# Mutating a nanobody against a Kitasatospora DUF7674 protein

The target was a DUF7674 family protein from Kitasatospora. Its site was mostly helical, with a patch around A69, A72 and T73, the aromatic residues F103, W107 and F110, and acidic side chains including E77, E78 and D106, in this sequence.

Target sequence: MSRPDWVERLFSVDPILGEDDADLGITLLLARIGTNFSSNIHSIPRESQREILGIAEEVLESGDEEEKAAIATGFLEEILKAWDEGFDLKSLWEFVGPRSRSFCLDWNEFSGVASPEWMHQGQ

Starting nanobody: QVQLQESGGGLVQAGGSLRLSCAKSGRTSDITKTGWFRQAPGKEREFVAAIRLLYGSTNYADSVKGRFTILRDKGMNTAYLQMNSLEPEDTAVYYCAAARYDASDFRLLKFWGQGTQVTVSS

All structures and binding outcomes described here were computed, and none was measured. Residues are numbered sequentially along each chain, not by an antibody scheme. Each candidate was made from the current lead and compared with it, beginning with the starting nanobody.

## L108S and K110R

The CDR3 pair L108S and K110R was strongly disfavored by the calculation. L108 had rested against target F103, D106 and W107, while K110 formed a salt bridge with target E109 and lay against F110. The candidate could not be placed reliably on the target. Serine probably gave up hydrophobic burial, although the two mutations were not separated.

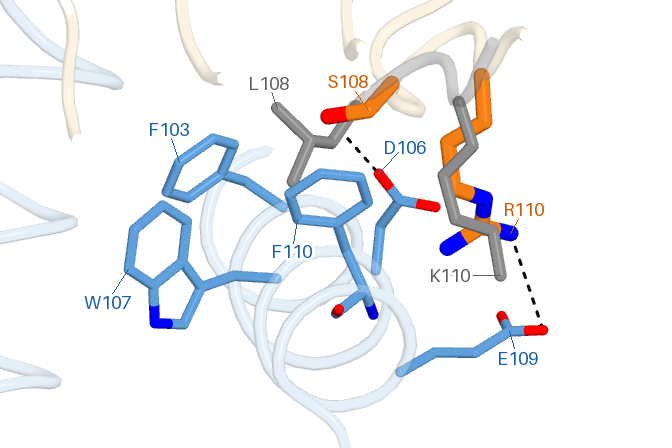
L108S and K110R near target F103, D106, W107, E109 and F110, with old side chains gray, new ones orange and target residues blue. The close-ups each come from a single predicted structure, whose polar contacts are dashed; some don't hold up in repeat predictions, and the text doesn't count them.

## R52Y

R52Y, in CDR2, was predicted to be severely damaging. The arginine had formed salt bridges with target E77 and E78, and no dependable binding geometry emerged with tyrosine. A neutral ring presumably could not replace a positive charge facing two carboxylates.

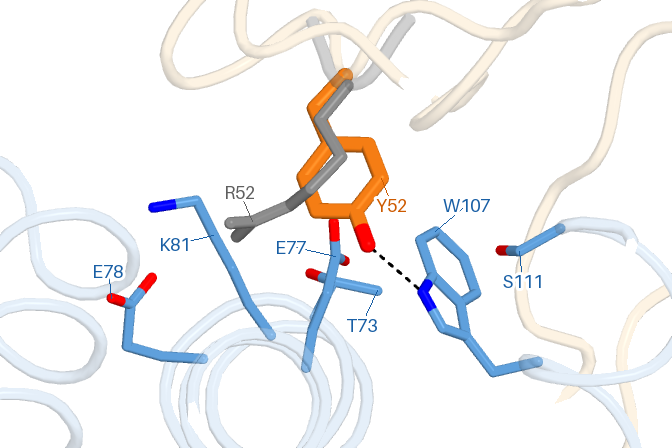
R52Y beside target E77, E78, K81 and W107.

## T34G and L108M

Combining T34G in CDR1 with L108M gave a candidate that was inferior by the score. Position 34 only grazed target F110 before and after. Methionine kept leucine's contacts, including the backbone hydrogen bond to target D106, and also reached F110. The contacts did not explain the decline, though the flexibility of either new residue may have carried a cost.

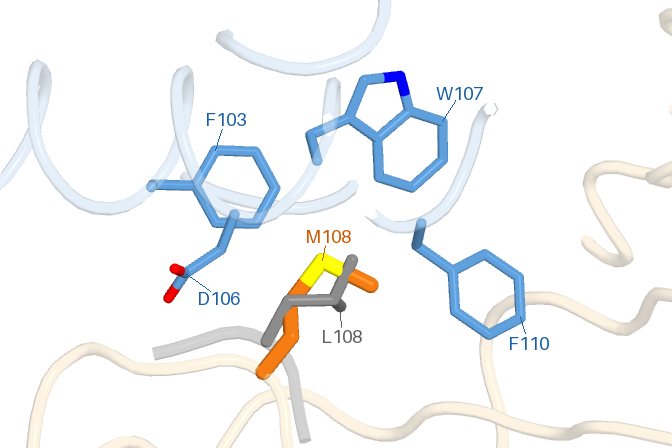
L108M among target F103, D106, W107 and F110.

## S57W and F106E

S57W in CDR2 with F106E in CDR3 was expected to reduce affinity sharply. S57 had only brushed target K81, whereas F106 lay against target K68 and R99. Glutamate might seem suited to those basic neighbors, but the resulting complex was too uncertain to interpret. Lost nonpolar contact at 106 or tryptophan's bulk at 57 could have been responsible.

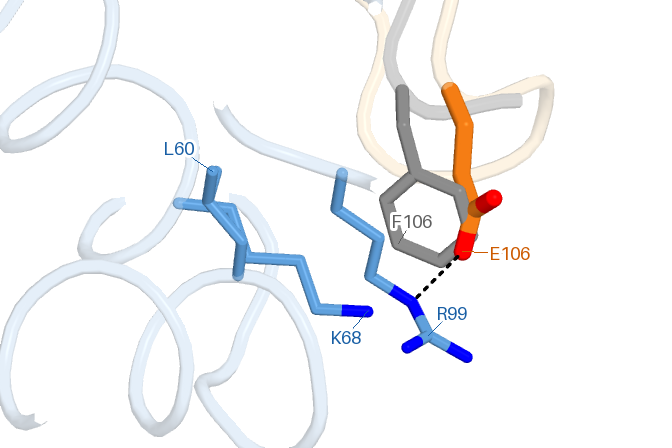
F106E near target L60, K68 and R99.

## K33F

The calculation heavily disfavored the CDR1 mutation K33F. Lysine had leaned on target F110 and hydrogen-bonded to S111, and its replacement left no trustworthy arrangement of the complex. The position appeared to suit a slender chain with a polar tip better than a rigid ring.

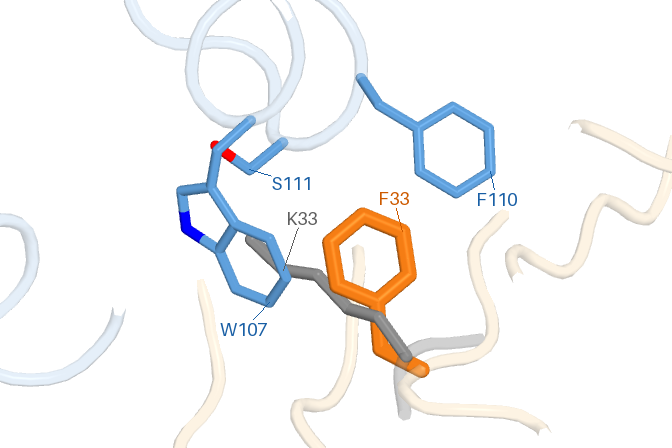
K33F beside target W107, F110 and S111.

## D30N and Y101F

The modelled interface improved with D30N in CDR1 and Y101F in CDR3, and this candidate became the current lead. F101 kept tyrosine's contacts with target K68, A69, A72, T73 and F103. D30 had lacked a stable contact, and N30 just reached target A69. Shedding a hydroxyl in a largely nonpolar patch may have helped, as may removing a negative charge near an acidic target, but neither mutation was tested alone.

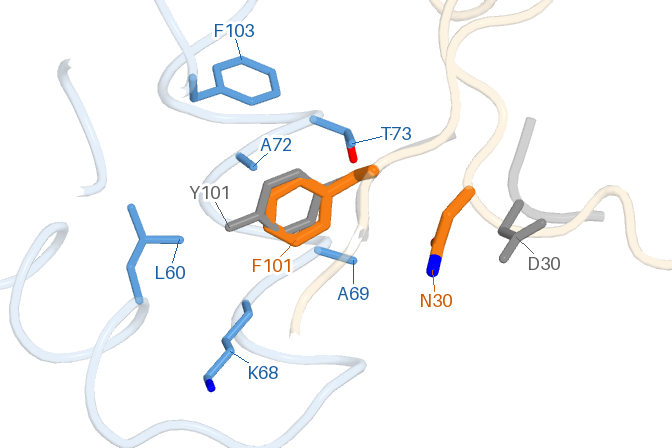
Y101F and D30N with target K68, A69, A72, T73 and F103.

## F106P

F106P was far superior by the score and was carried forward. In the current lead, phenylalanine had touched target L60, K68 and R99; proline retained L60 and R99 but not K68. Because the gain came without new partners, proline's restricted backbone may have held CDR3 in a suitable shape while preserving some nonpolar contact.

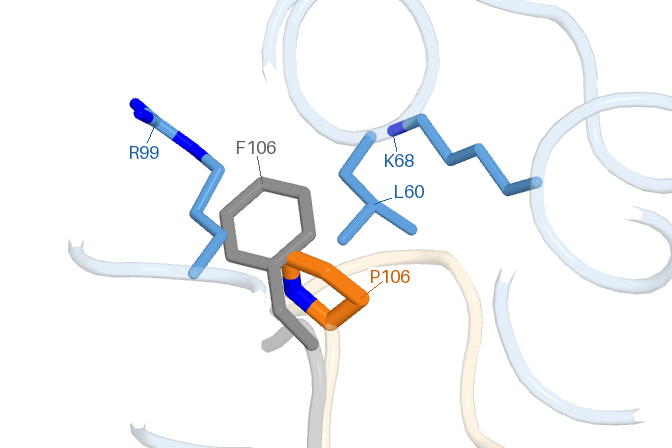
F106P against target L60, K68 and R99.

## A99P and F101T

Together, A99P and F101T in CDR3 were predicted to be highly damaging. Binder A99 had sat against target F110, and F101 had covered the patch around target A72. No reliable placement was found for the candidate. The added proline may have distorted the loop, or threonine may have been too small to replace the ring.

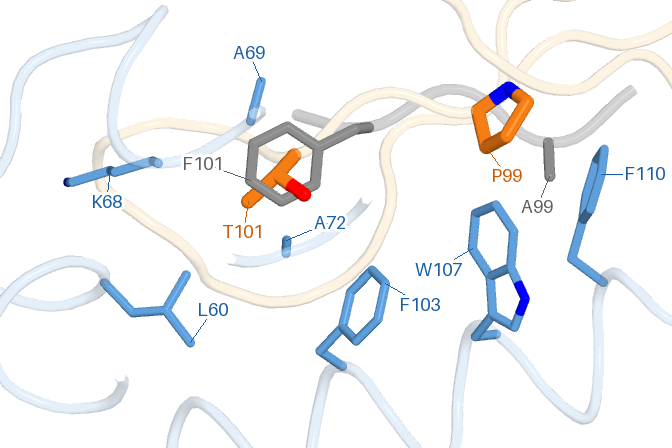
F101T and A99P near target K68, A69, A72, F103, W107 and F110.

## F101N

F101N alone was far inferior by the score. The ring had spanned target K68, A69, A72, T73 and F103, and with asparagine the model settled on no convincing complex. A short polar amide was probably a poor match for this surface.

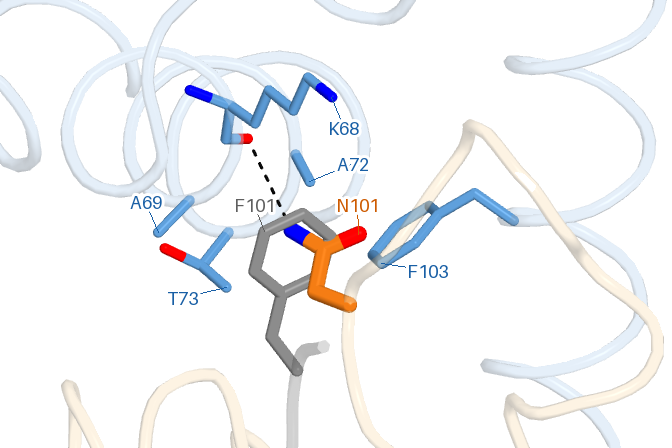
F101N facing target K68, A69, A72, T73 and F103.

## L54Y and P106Q

With L54Y in CDR2 and P106Q, the modelled interface deteriorated greatly. Y54 lost leucine's contact with target L28. Q106 stayed against target L60 and R99 and added hydrogen bonds to R99 and the L60 backbone, while binder Y55 gained one to the target T73 backbone. These bonds apparently could not offset the lost hydrophobic contact, the lost proline rigidity, or both.

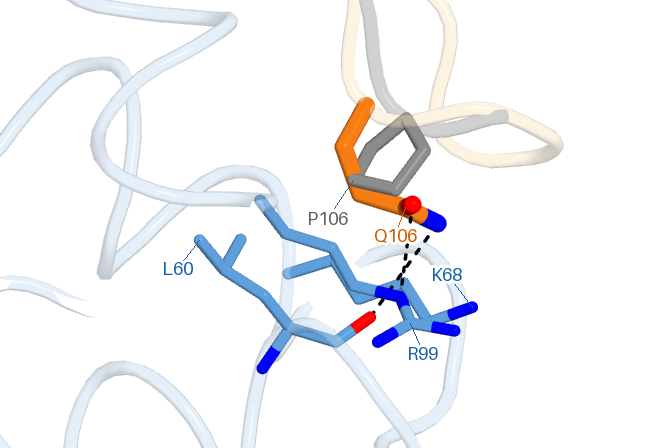
P106Q beside target L60, K68 and R99.

## L53R

The CDR2 mutation L53R was expected to enhance affinity and joined the current lead. Neither residue made a persistent contact with the target, so contacts offered no explanation. Longer-range attraction to the acidic target was one possibility.

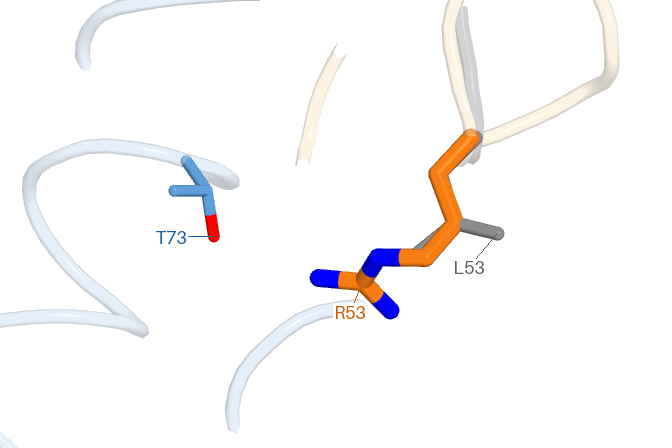
L53R with target T73.

## K33Q

K33Q was disfavored by the calculation. Like lysine, glutamine lay against target W107 and F110 and hydrogen-bonded to S111. Elsewhere, however, binder T32 lost its hydrogen bond to target E77, and binder Y55 lost contact with target L28. Taken with K33F, this suggested that lysine's charge or reach mattered beyond its immediate contacts.

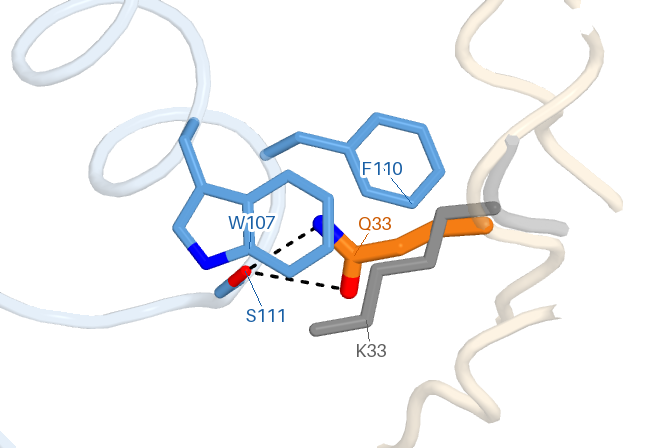
K33Q near target W107, F110 and S111.

## R52P and R107T

A large loss of affinity was predicted for R52P with the CDR3 mutation R107T. P52 still touched target W107 but lost the salt bridges to E77 and E78, and T107 made a hydrogen bond to target D106 in place of a salt bridge. Binder T32 and P106 also lost their links to target E77 and L60, respectively. A new salt bridge from binder R27 to target E65 did not compensate. The result fitted a need for positive charge opposite the site's acids, without isolating either mutation.

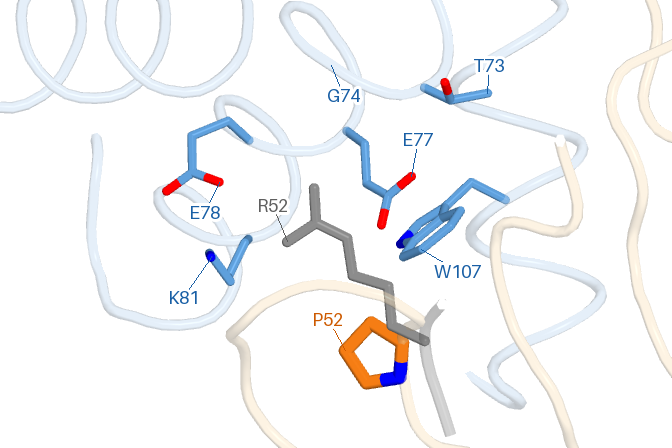
R52P beside target E77, E78, K81 and W107.

## F101A

The modelled interface deteriorated severely with F101A. Of the ring's target partners, alanine kept only A69, and binder A103 lost contact with target K68. Binder R27 again paired with target E65, without rescuing the candidate. Since alanine is also nonpolar, size seemed to matter at position 101.

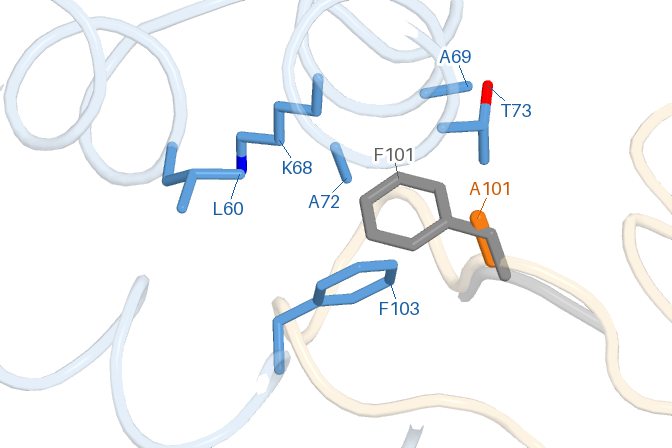
F101A facing target K68, A69, A72, T73 and F103.

## T32I

T32I, in CDR1, was predicted to be damaging. Isoleucine stayed against target T73 and W107 but had no hydroxyl to bond with E77. Binder N59 also lost its hydrogen bond to the target S111 backbone, and binder R52 came close to the like-charged target K81. Threonine's hydroxyl may have helped align the surrounding interface.

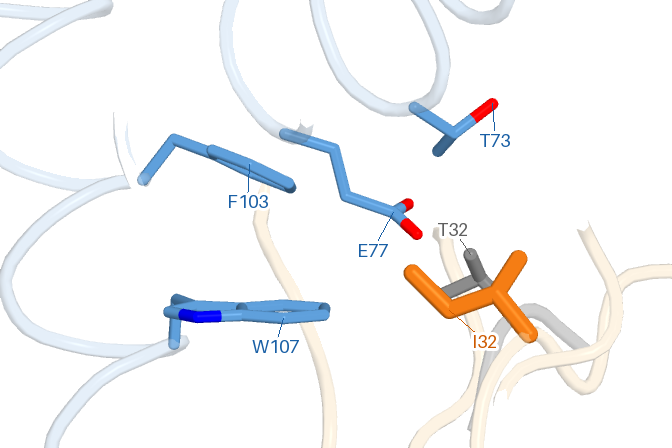
T32I among target T73, E77, F103 and W107.

## The final design and the target's preferences

The best design carried D30N, L53R, Y101F and F106P. It was far superior to the starting nanobody by the score, and its confidently predicted interface included a hydrogen bond from binder N30 to target E65.

Final sequence: QVQLQESGGGLVQAGGSLRLSCAKSGRTSNITKTGWFRQAPGKEREFVAAIRRLYGSTNYADSVKGRFTILRDKGMNTAYLQMNSLEPEDTAVYYCAAARFDASDPRLLKFWGQGTQVTVSS

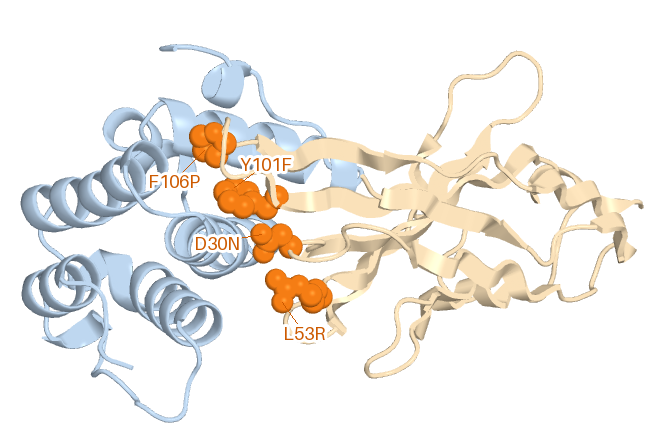
The final complex, with the target pale blue, the binder pale orange and side chains that differ from the start as orange spheres.

The predictions favored a nonpolar center in CDR3: an aromatic ring at 101 over target A69, A72 and F103, proline at 106 beside target L60 and R99, and leucine at 108 against target F103 and W107. Around it, they favored positive or hydrogen-bonding side chains, with R52 facing target E77 and E78, K33 reaching target S111, T32 bonding to target E77, and arginine at 53 despite its lack of steady contact. Binder L54, R107, L108 and K110 also appeared worth keeping, although they were changed only in paired mutations.

The calculations disfavored small side chains at 101, neutral replacements at 33 or 52, and isoleucine in place of threonine at 32. Extra hydrogen bonds or contacts did not by themselves signal a better candidate.